Designing a minibinder against a bacterial thiol peroxidase

Target, a bacterial thiol peroxidase: MAAITFKGKPVTTGGSLPKPGTKAPEFRLVDKDLADRHLSDWKGKVKIINIVPSLDTSVCALSAKRFDAEILKEPEIVVLTVSCDLPFAQDRFCKTEGVSNIIALSQMRDKDFGRDYGAEITDGPLEGLLSRAVVVADRDGTVVYTQQVPEIGYEPDYEAALAAARKALAR

Starting binder, 71 residues: GSERAAEEVLAEMEREGFSAEERELVRRTFRYFDLPAAVALMRIYLENIERAREQVRDVERYLEAWERERR

Structure prediction before any mutation:
């Protein structure tokens, strides 16, 4: 359980992010083509799991666009942007904003991702959505970096996440 | 709580000119998806009415996919 804020007001998550050194929980999320995707689909790549409340907010849009630009020349790093938006909304966002290198994934089918990653917001106006967080997992799915962003309106630390991902590539 | 928030969202949609058909599609989403999340998303989307209309028009596709999975 994390104590965070939204617009300076306290909100709570249902758990804590996976700890570094542990295996990132497997998931079942939905891509733009309505296909089920699993963390293991990207075995062999370093994964930046960018967790956001909704792509249709300015800060979430900034994070998706920033990661998209940063991995343009990094074929062994994948950014998985996870939200509760429907896959159709995620696809429209990517097309409208010119975001083409990240993979948007939807918690459409169940609430397991939010529970297993400890990211579900459990109170306040964003109840039910995912908090803002970053989890970096290496090629084998081992967590090497996490950030729970303490205020949902703040951007994540892109440099720290990317540095962790690049370090994991050298392993 | 979330039931009241859902009715407030639907009332706002009516004030913004969404049709009864559009509002019923959203109400169906509230029955099938996690209610707090669905309500929170609709509030976000309604900050831009044209974008909200696009989201509502896609709701039928969502409900069809959801119903297929529950077969």
């Amino acid at each position: 359980m994390a104590a965070i804020t939204f617009k300076g007001k306290p909100v709570t998550t249902g758990g804590s992010l996976p700890k570094p050194g542990t295996k990132a929980p497997e998931f079942r999320l939905v891509d733009k083509d309505l296909a089920d995707r699993h963390l293991s689909d990207w075995k062999g790549k370093v994964k930046i799991i960018n967790i956001v409340p909704s792509l249709d907010t300015s800060v979430c849009a900034l994070s998706a666009k920033r990661f998209d630009a940063e991995i343009l020349k990094e074929p062994e790093i994948v950014v998985l942007t996870v939200s509760c938006d429907l896959p159709f909304a995620q696809d429209r966002f990517c097309k409208t904003e010119g975001v083409s290198n990240i993979i948007a994934l939807s918690q459409m089918r169940d609430k397991d991702f939010g529970r297993d990653y400890g990211a579900e917001i459990t109170d306040g106006p964003l109840e039910g959505l995912l908090s803002r967080a970053v989890v970096v997992a290496d090629r084998d799915g081992t967590v090497v970096y996490t950030q729970q962003v303490p205020e949902i309106g703040y951007e994540p630390d892109y440099e720290a996440a990317l540095a962790a991902a690049r370090k994991a590539l050298a392993r | 709580g979330s039931e009241r928030a859902a009715e407030e969202v639907l009332a706002e949609m009516e004030r913004e000119g969404f049709s009864a058909e559009e509002r019923e599609l959203v109400r169906r989403t509230f029955r099938y998806f996690d209610l707090p999340a669905a309500v929170a998303l609709m509030r976000i989307y309604l900050e831009n009415i044209e974008r909200a209309r696009e989201q509502v028009r896609d709701v039928e596709r969502y409900l069809e996919a959801w119903e297929r999975e529950r077969r």

The target site is mostly loops. It offers nonpolar surface at Leu126 and Leu129 and along Leu86, Pro87, Phe88 and Ala89, acids at Asp56 and Asp85, and bases at Arg92, Arg109 and Lys111. The binder meets it with helices 3 and 4 and the loop before helix 3.

Every structure and effect on binding described here is computed rather than measured. Each round makes replacements in the template, the best design so far.

1. Problem: Ile44 in binder helix 3 rests against target Asp56 and Thr57, while Arg68 in helix 4 has no lasting target contact. What does I44V + R68M do? Solution: Predicted binding is about the same, and the template stays. Val44 only grazes target Leu126 and Leu129, and Met68 finds no partner. New contacts, including a hydrogen bond from binder Arg43 to the backbone of target Pro125, may compensate.

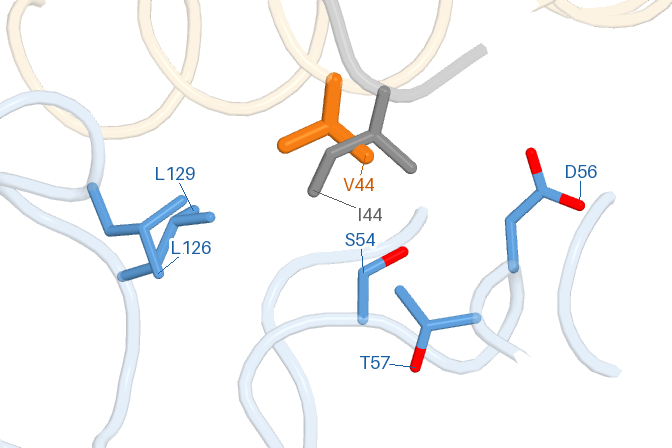
I44V near target Asp56, Thr57, Leu126 and Leu129, with the old side chain gray, the new one orange and target residues blue. The close-ups each come from a single predicted structure, whose polar contacts are dashed; only those that persist from model to model count as bonds in the text.

2. Problem: Leu41 in binder helix 3 nestles against target Cys84, Asp85 and Leu129, and Arg61 in helix 4 lies on target Phe88. How does L41W + R61E fare? Solution: It is predicted to impair binding severely. Glu61 still meets Phe88, but Trp41 keeps only Leu129, suggesting that its ring is too bulky for leucine's place.

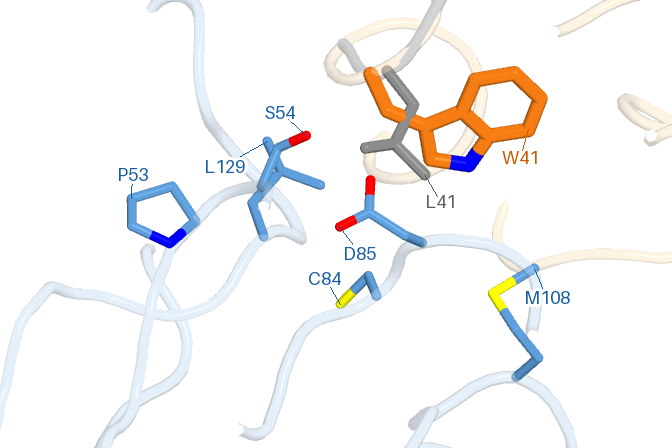
L41W near target Cys84, Asp85 and Leu129.

3. Problem: With binder Leu41 on target Cys84, Asp85 and Leu129, and binder Ile44 on target Asp56 and Thr57, what follows from L41W + I44V? Solution: The pair is expected to hurt greatly. Trp41 shifts to target Leu86, Val44 makes only glancing contacts, and binder Glu69 loses its salt bridge to target Arg109. Since round 1 tolerates valine, tryptophan is the likelier cause.

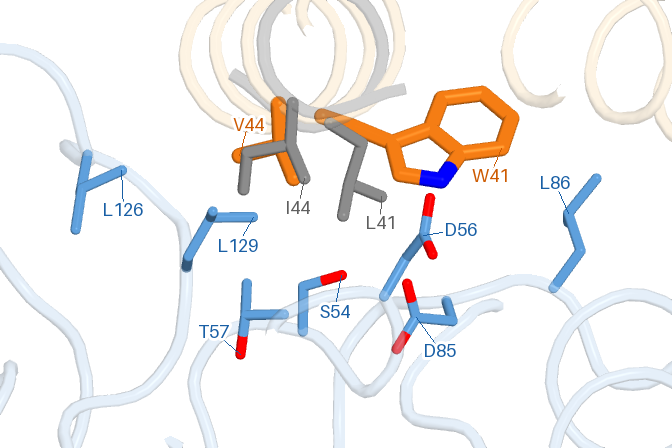
L41W + I44V near target Asp56, Asp85, Leu86 and Leu129.

4. Problem: Ala40 in binder helix 3 touches target Leu126 and Leu129, and binder Arg61 touches target Phe88. What comes of A40I + R61L? Solution: It is predicted to destabilize the complex strongly. Both positions keep their partners, but binder Pro36 and Ala37 leave target Glu127 and Gly128, with Ala37 meeting target Cys84 instead. The larger Ile40 may displace the start of the helix, though its effect is not isolated.

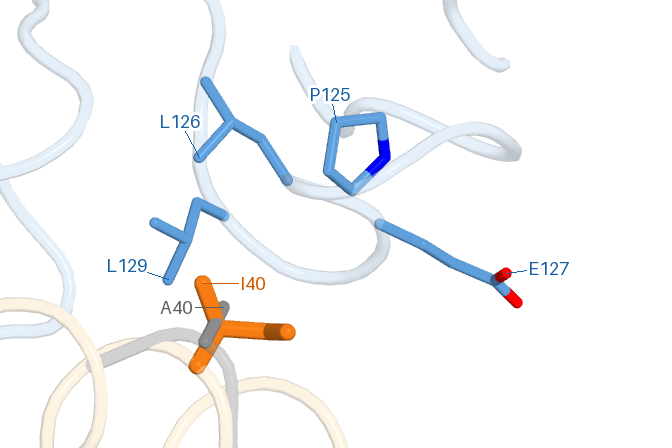
A40I near target Leu126, Glu127 and Leu129.

5. Problem: In binder helix 4, Glu54 forms a salt bridge with target Arg92, and Arg61 leans on target Phe88. Does E54Q + R61G matter? Solution: It is predicted to be harmless but no advance, so the template stays. Gln54 touches Arg92 without the bridge, Gly61 hardly reaches Phe88, and binder Phe33 gains target Leu86. Neither original side chain appears essential.

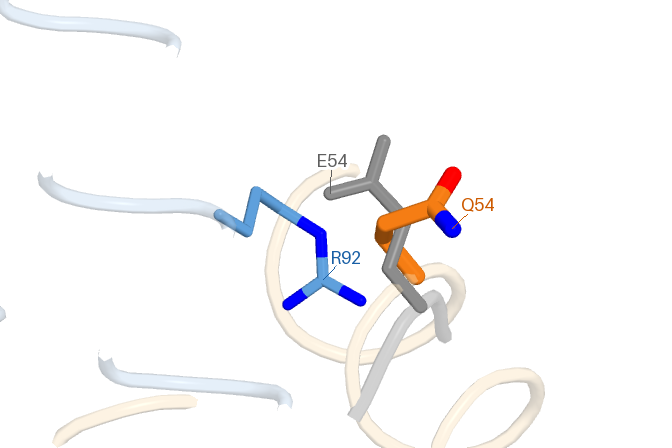
E54Q beside target Arg92.

6. Problem: Tyr45 in binder helix 3 touches target Asp56 and hydrogen-bonds to target Asp85, while binder Glu54 pairs with target Arg92. What about Y45F + E54D? Solution: Little change in binding is expected, and the template stands. Phe45 and Asp54 stay against Asp56 and Arg92, respectively, but the hydrogen bond and salt bridge disappear. Those bonds may barely repay the cost of shedding water.

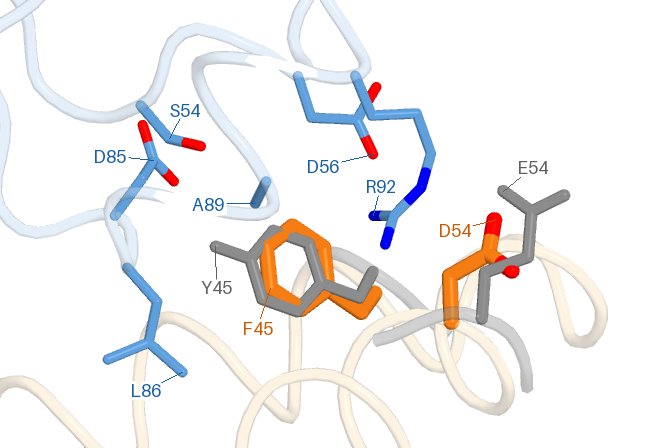
Y45F + E54D near target Asp56, Asp85 and Arg92.

7. Problem: Phe33 in the binder loop sits on target Met108, and binder Glu54 bridges to target Arg92. How does F33Y + E54L compare? Solution: It is predicted to improve binding and becomes the template. Tyr33 keeps Met108 and hydrogen-bonds to the backbone of target Cys84 and Gln107. Leu54 lies against Arg92 and hydrogen-bonds to it through its own backbone. The added hydroxyl, leucine's fit along the arginine, or both could be responsible.

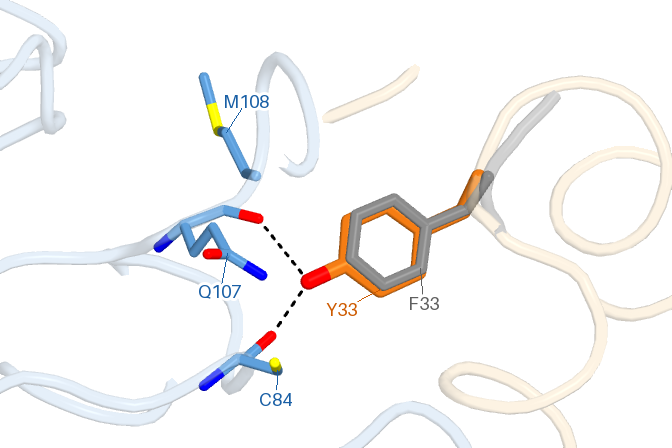
F33Y near target Cys84, Gln107 and Met108.

8. Problem: Binder Ala40 contacts target Leu126 and Leu129, and binder Leu41 contacts target Cys84, Asp85 and Leu129. What does A40L + L41K do? Solution: It is predicted to be very harmful. No reliable bound arrangement emerges, so new contacts cannot be assigned. Crowding at 40 and burial of a charge at 41 are both plausible causes.

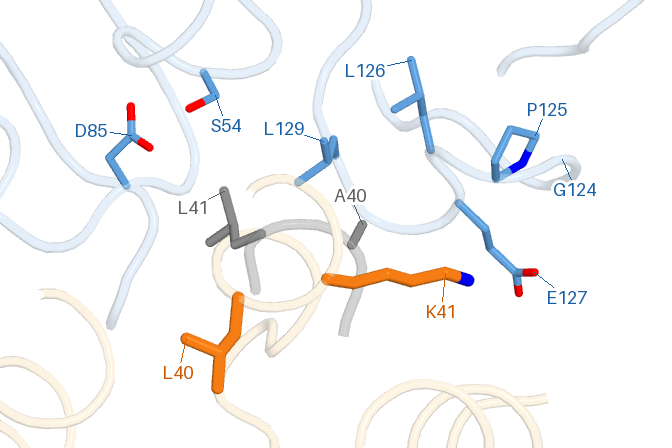
A40L + L41K near target Asp85, Leu126 and Leu129.

9. Problem: Binder Ala40 faces target Leu126 and Leu129, while binder Tyr45 engages target Asp56 and Asp85. What is the effect of A40V + Y45M? Solution: It is expected to hurt. Val40 keeps both leucines, but Met45 lacks the hydrogen bond to Asp85. Binder Ile44 also leaves target Thr57, and binder Arg51 loses its salt bridge to Asp56. Round 6 tolerates losing that hydrogen bond, so extra bulk at 40 or the missing ring at 45 seems more important.

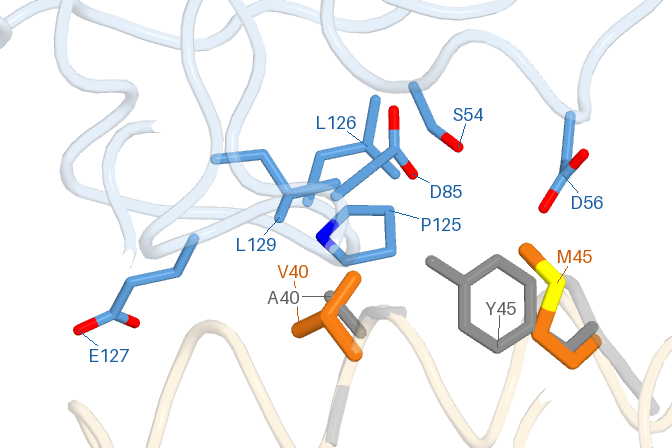
A40V + Y45M near target Asp56, Asp85, Leu126 and Leu129.

10. Problem: Binder Ile44 touches target Asp56 and Thr57. Asp58 in helix 4 touches target Phe88, hydrogen-bonds to the target's Ala89 backbone and forms a salt bridge with its Arg92. What happens with I44T + D58R? Solution: A large loss of binding is predicted, and the binder cannot be placed with confidence. Arg58 may repel Arg92, and threonine may weaken nonpolar packing at 44.

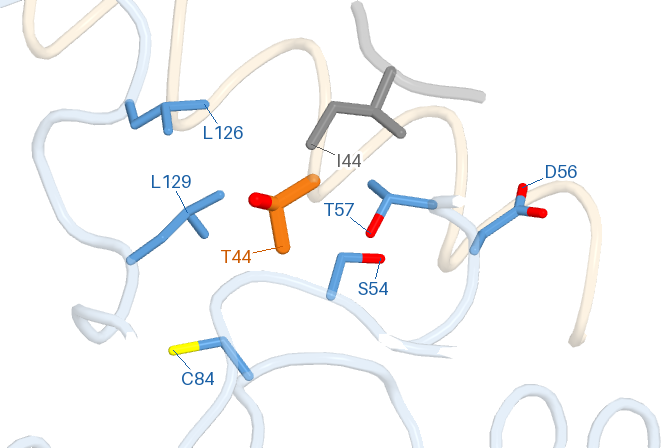
I44T, with the variant superimposed on the template's pose, near target Asp56, Thr57 and Leu126.

11. Problem: Binder Ile44 lies on target Asp56 and Thr57, while Gln55 in helix 4 skims target Asp56, Ala89 and Arg92. How does I44Q + Q55R fare? Solution: It is predicted to impair binding sharply. Gln44 moves to target Leu126, Arg55 merely brushes target Leu86, and binder Asp58 loses its hydrogen bond to Ala89. Polarity at 44 or a positive charge near Arg92 could be at fault.

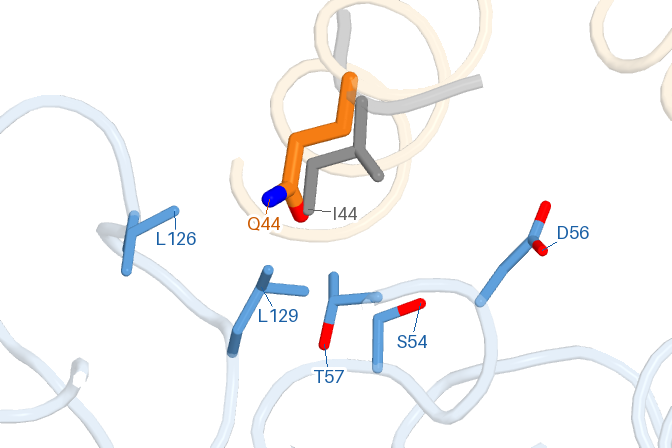
I44Q near target Asp56, Thr57 and Leu126.

12. Problem: Binder Tyr33 touches target Met108 and bonds to the backbone of target Cys84 and Gln107, while binder Gln55 skims target Asp56, Ala89 and Arg92. What comes of Y33M + Q55Y? Solution: The pair is predicted to stabilize the complex and enters the template. Met33 settles on target Leu86 and Tyr55 on Ala89. Binder Asp58 trades its Ala89 hydrogen bond for closer contact with Arg92. Added packing apparently outweighs the lost hydrogen bonds, though neither replacement can be credited alone.

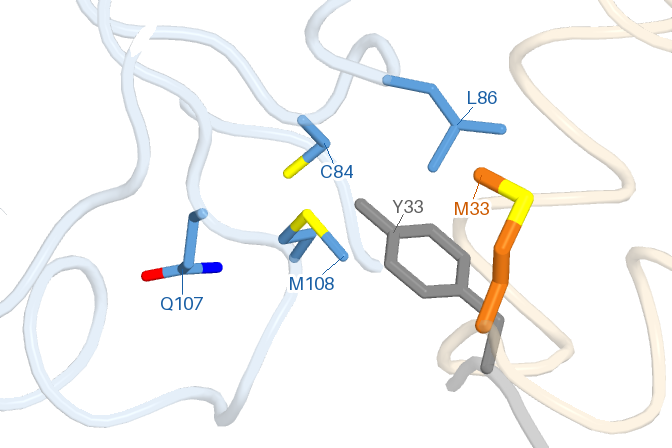
Y33M near target Cys84, Leu86, Gln107 and Met108.

13. Problem: Binder Leu54 and Tyr55 rest on target Arg92 and Ala89, respectively. What does L54E + Y55Q, a return to their starting residues, do? Solution: It is expected to hurt badly. Glu54 regains its salt bridge and Gln55 touches Ala89, but binder Asp58 no longer packs against Arg92. This surface seems to prefer the more hydrophobic pair to an extra salt bridge.

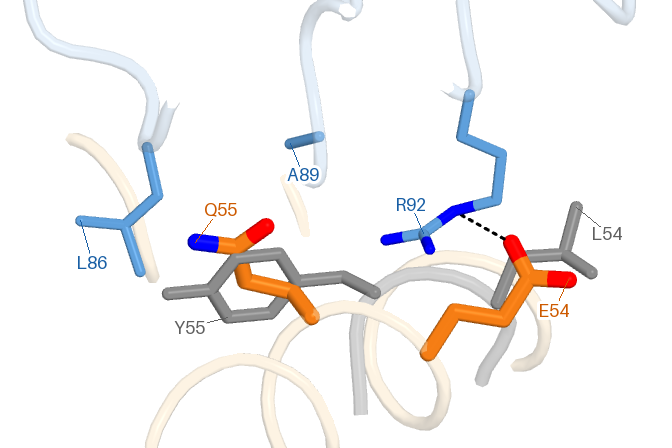
L54E + Y55Q near target Leu86, Ala89 and Arg92.

14. Problem: Met13 in binder helix 1 has no stable target contact, and Asp34 in the binder loop forms a salt bridge with target Lys111. What about M13L + D34N? Solution: It is predicted to be harmful. Leu13 finds no partner, Asn34 touches Lys111 without the bridge, and binder Asp58 loses its packing on target Arg92. The missing charge is the simplest explanation, though Leu13 could affect the fold.

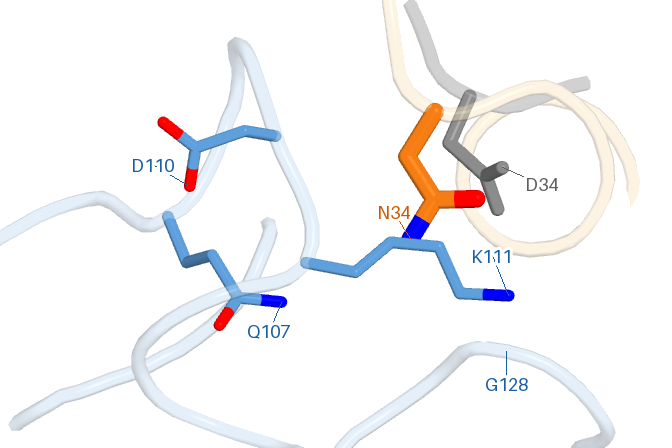
D34N near target Asp110 and Lys111.

15. Problem: Binder Tyr45 engages target Asp56 and Asp85, and Tyr62 in helix 4 now touches target Phe88. How does Y45P + Y62F compare? Solution: Predicted binding is essentially unchanged, and the template stays. Phe62 reaches target Leu34, Leu86, Pro87 and Met108, while Pro45 loses the Asp85 hydrogen bond and scarcely meets Asp56. Proline tends to strain helices, so a cost at 45 may cancel a gain at 62.

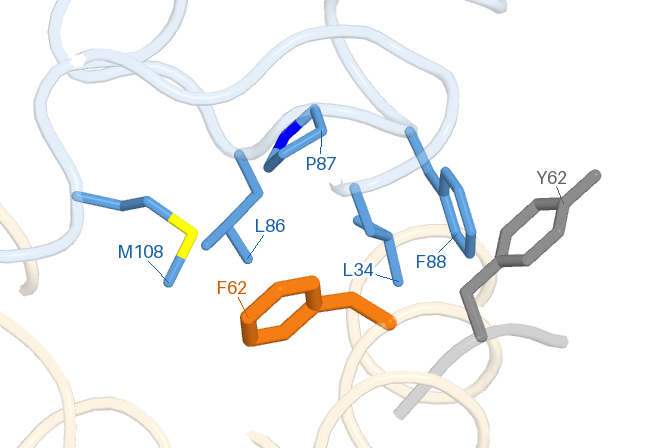
Y62F near target Leu34, Leu86, Pro87 and Met108.

16. Problem: Arg51 in binder helix 4 forms a salt bridge with target Asp56, and binder Tyr62 touches target Phe88. What follows from R51L + Y62F? Solution: The pair is expected to help and joins the template. Leu51 stays against Asp56. Phe62 keeps Phe88 and adds target Leu34, Leu86, Pro87 and Met108, and binder Trp66 also gains Leu34. Removing the hydroxyl probably lets the ring settle into this nonpolar patch, although Leu51 may contribute too.

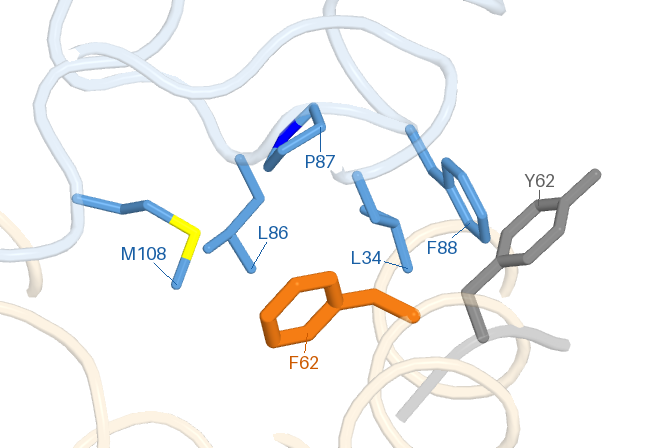
Y62F among target Leu34, Leu86, Pro87, Phe88 and Met108.

17. Problem: Binder Leu51 and Arg61 contact target Asp56 and Phe88, respectively. What is the effect of L51D + R61V? Solution: It is predicted to destabilize the complex. Val61 keeps Phe88, but Asp51 puts a negative charge beside Asp56. Since round 5 tolerates even glycine at 61, repulsion is the likelier cause.

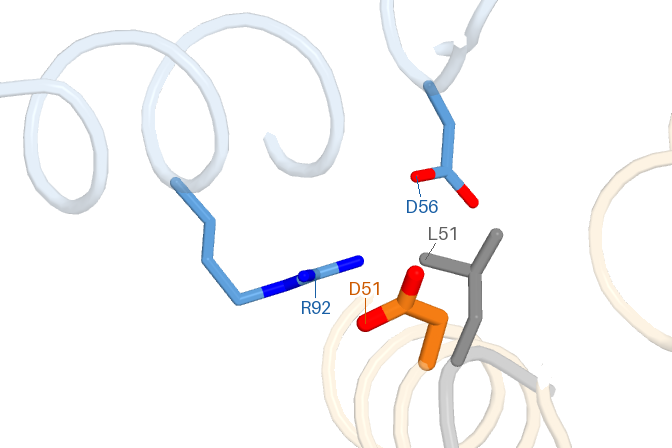
L51D with target Asp56 and Arg92.

18. Problem: Binder Ala40 sits on target Leu126 and Leu129, and binder Tyr55 on target Leu86 and Ala89. How does A40I + Y55L fare? Solution: It is predicted to impair binding greatly. Ile40 keeps its partners, but Leu55 hardly reaches Ala89. Binder Leu41 loses target Asp85, and binder Tyr45 switches its hydrogen bond to target Asp56. As in round 4, isoleucine may shift helix 3, and lost packing at 55 may add to the cost.

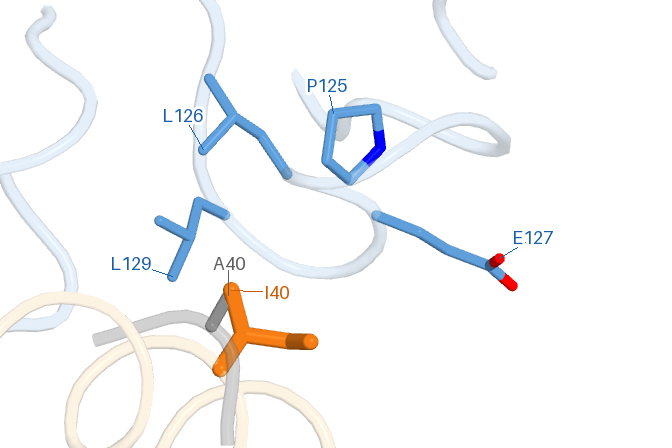
A40I near target Pro125, Leu126 and Leu129.

The best design overall is the template from round 16. It carries F33M + R51L + E54L + Q55Y + Y62F relative to the start and is predicted to bind far better, with a confidently modelled interface.

Final binder: GSERAAEEVLAEMEREGFSAEERELVRRTFRYMDLPAAVALMRIYLENIELARLYVRDVERFLEAWERERR

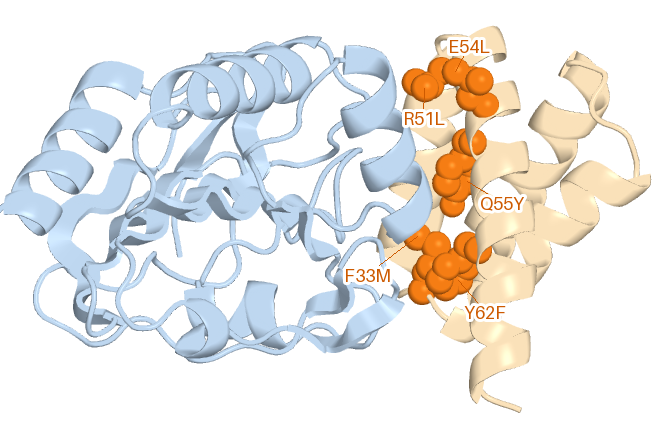
The final complex, with the target pale blue, the binder pale orange and side chains that differ from the start as orange spheres.

On binder helix 3, the predictions favor a close nonpolar fit: small Ala40 against target Leu126 and Leu129, Leu41 against target Cys84, Asp85 and Leu129, and isoleucine or valine at 44. Position 45 is more forgiving. In the preceding loop, they favor Met33 on target Leu86 and an acid at 34 facing target Lys111.

On helix 4, they favor leucines at 51 and 54, Tyr55 over target Leu86 and Ala89, and Phe62 in the patch running from target Leu34 to Phe88 and Met108. Binder Asp58 appears worth keeping opposite target Arg92, whereas the salt bridges from binder positions 51 and 54 seem dispensable.

The predictions argue against larger side chains at binder position 40, tryptophan or lysine at 41, polar residues at 44, an acid at 51, and arginine at 55 or 58. Because the replacements come in pairs, each single-position preference remains an inference.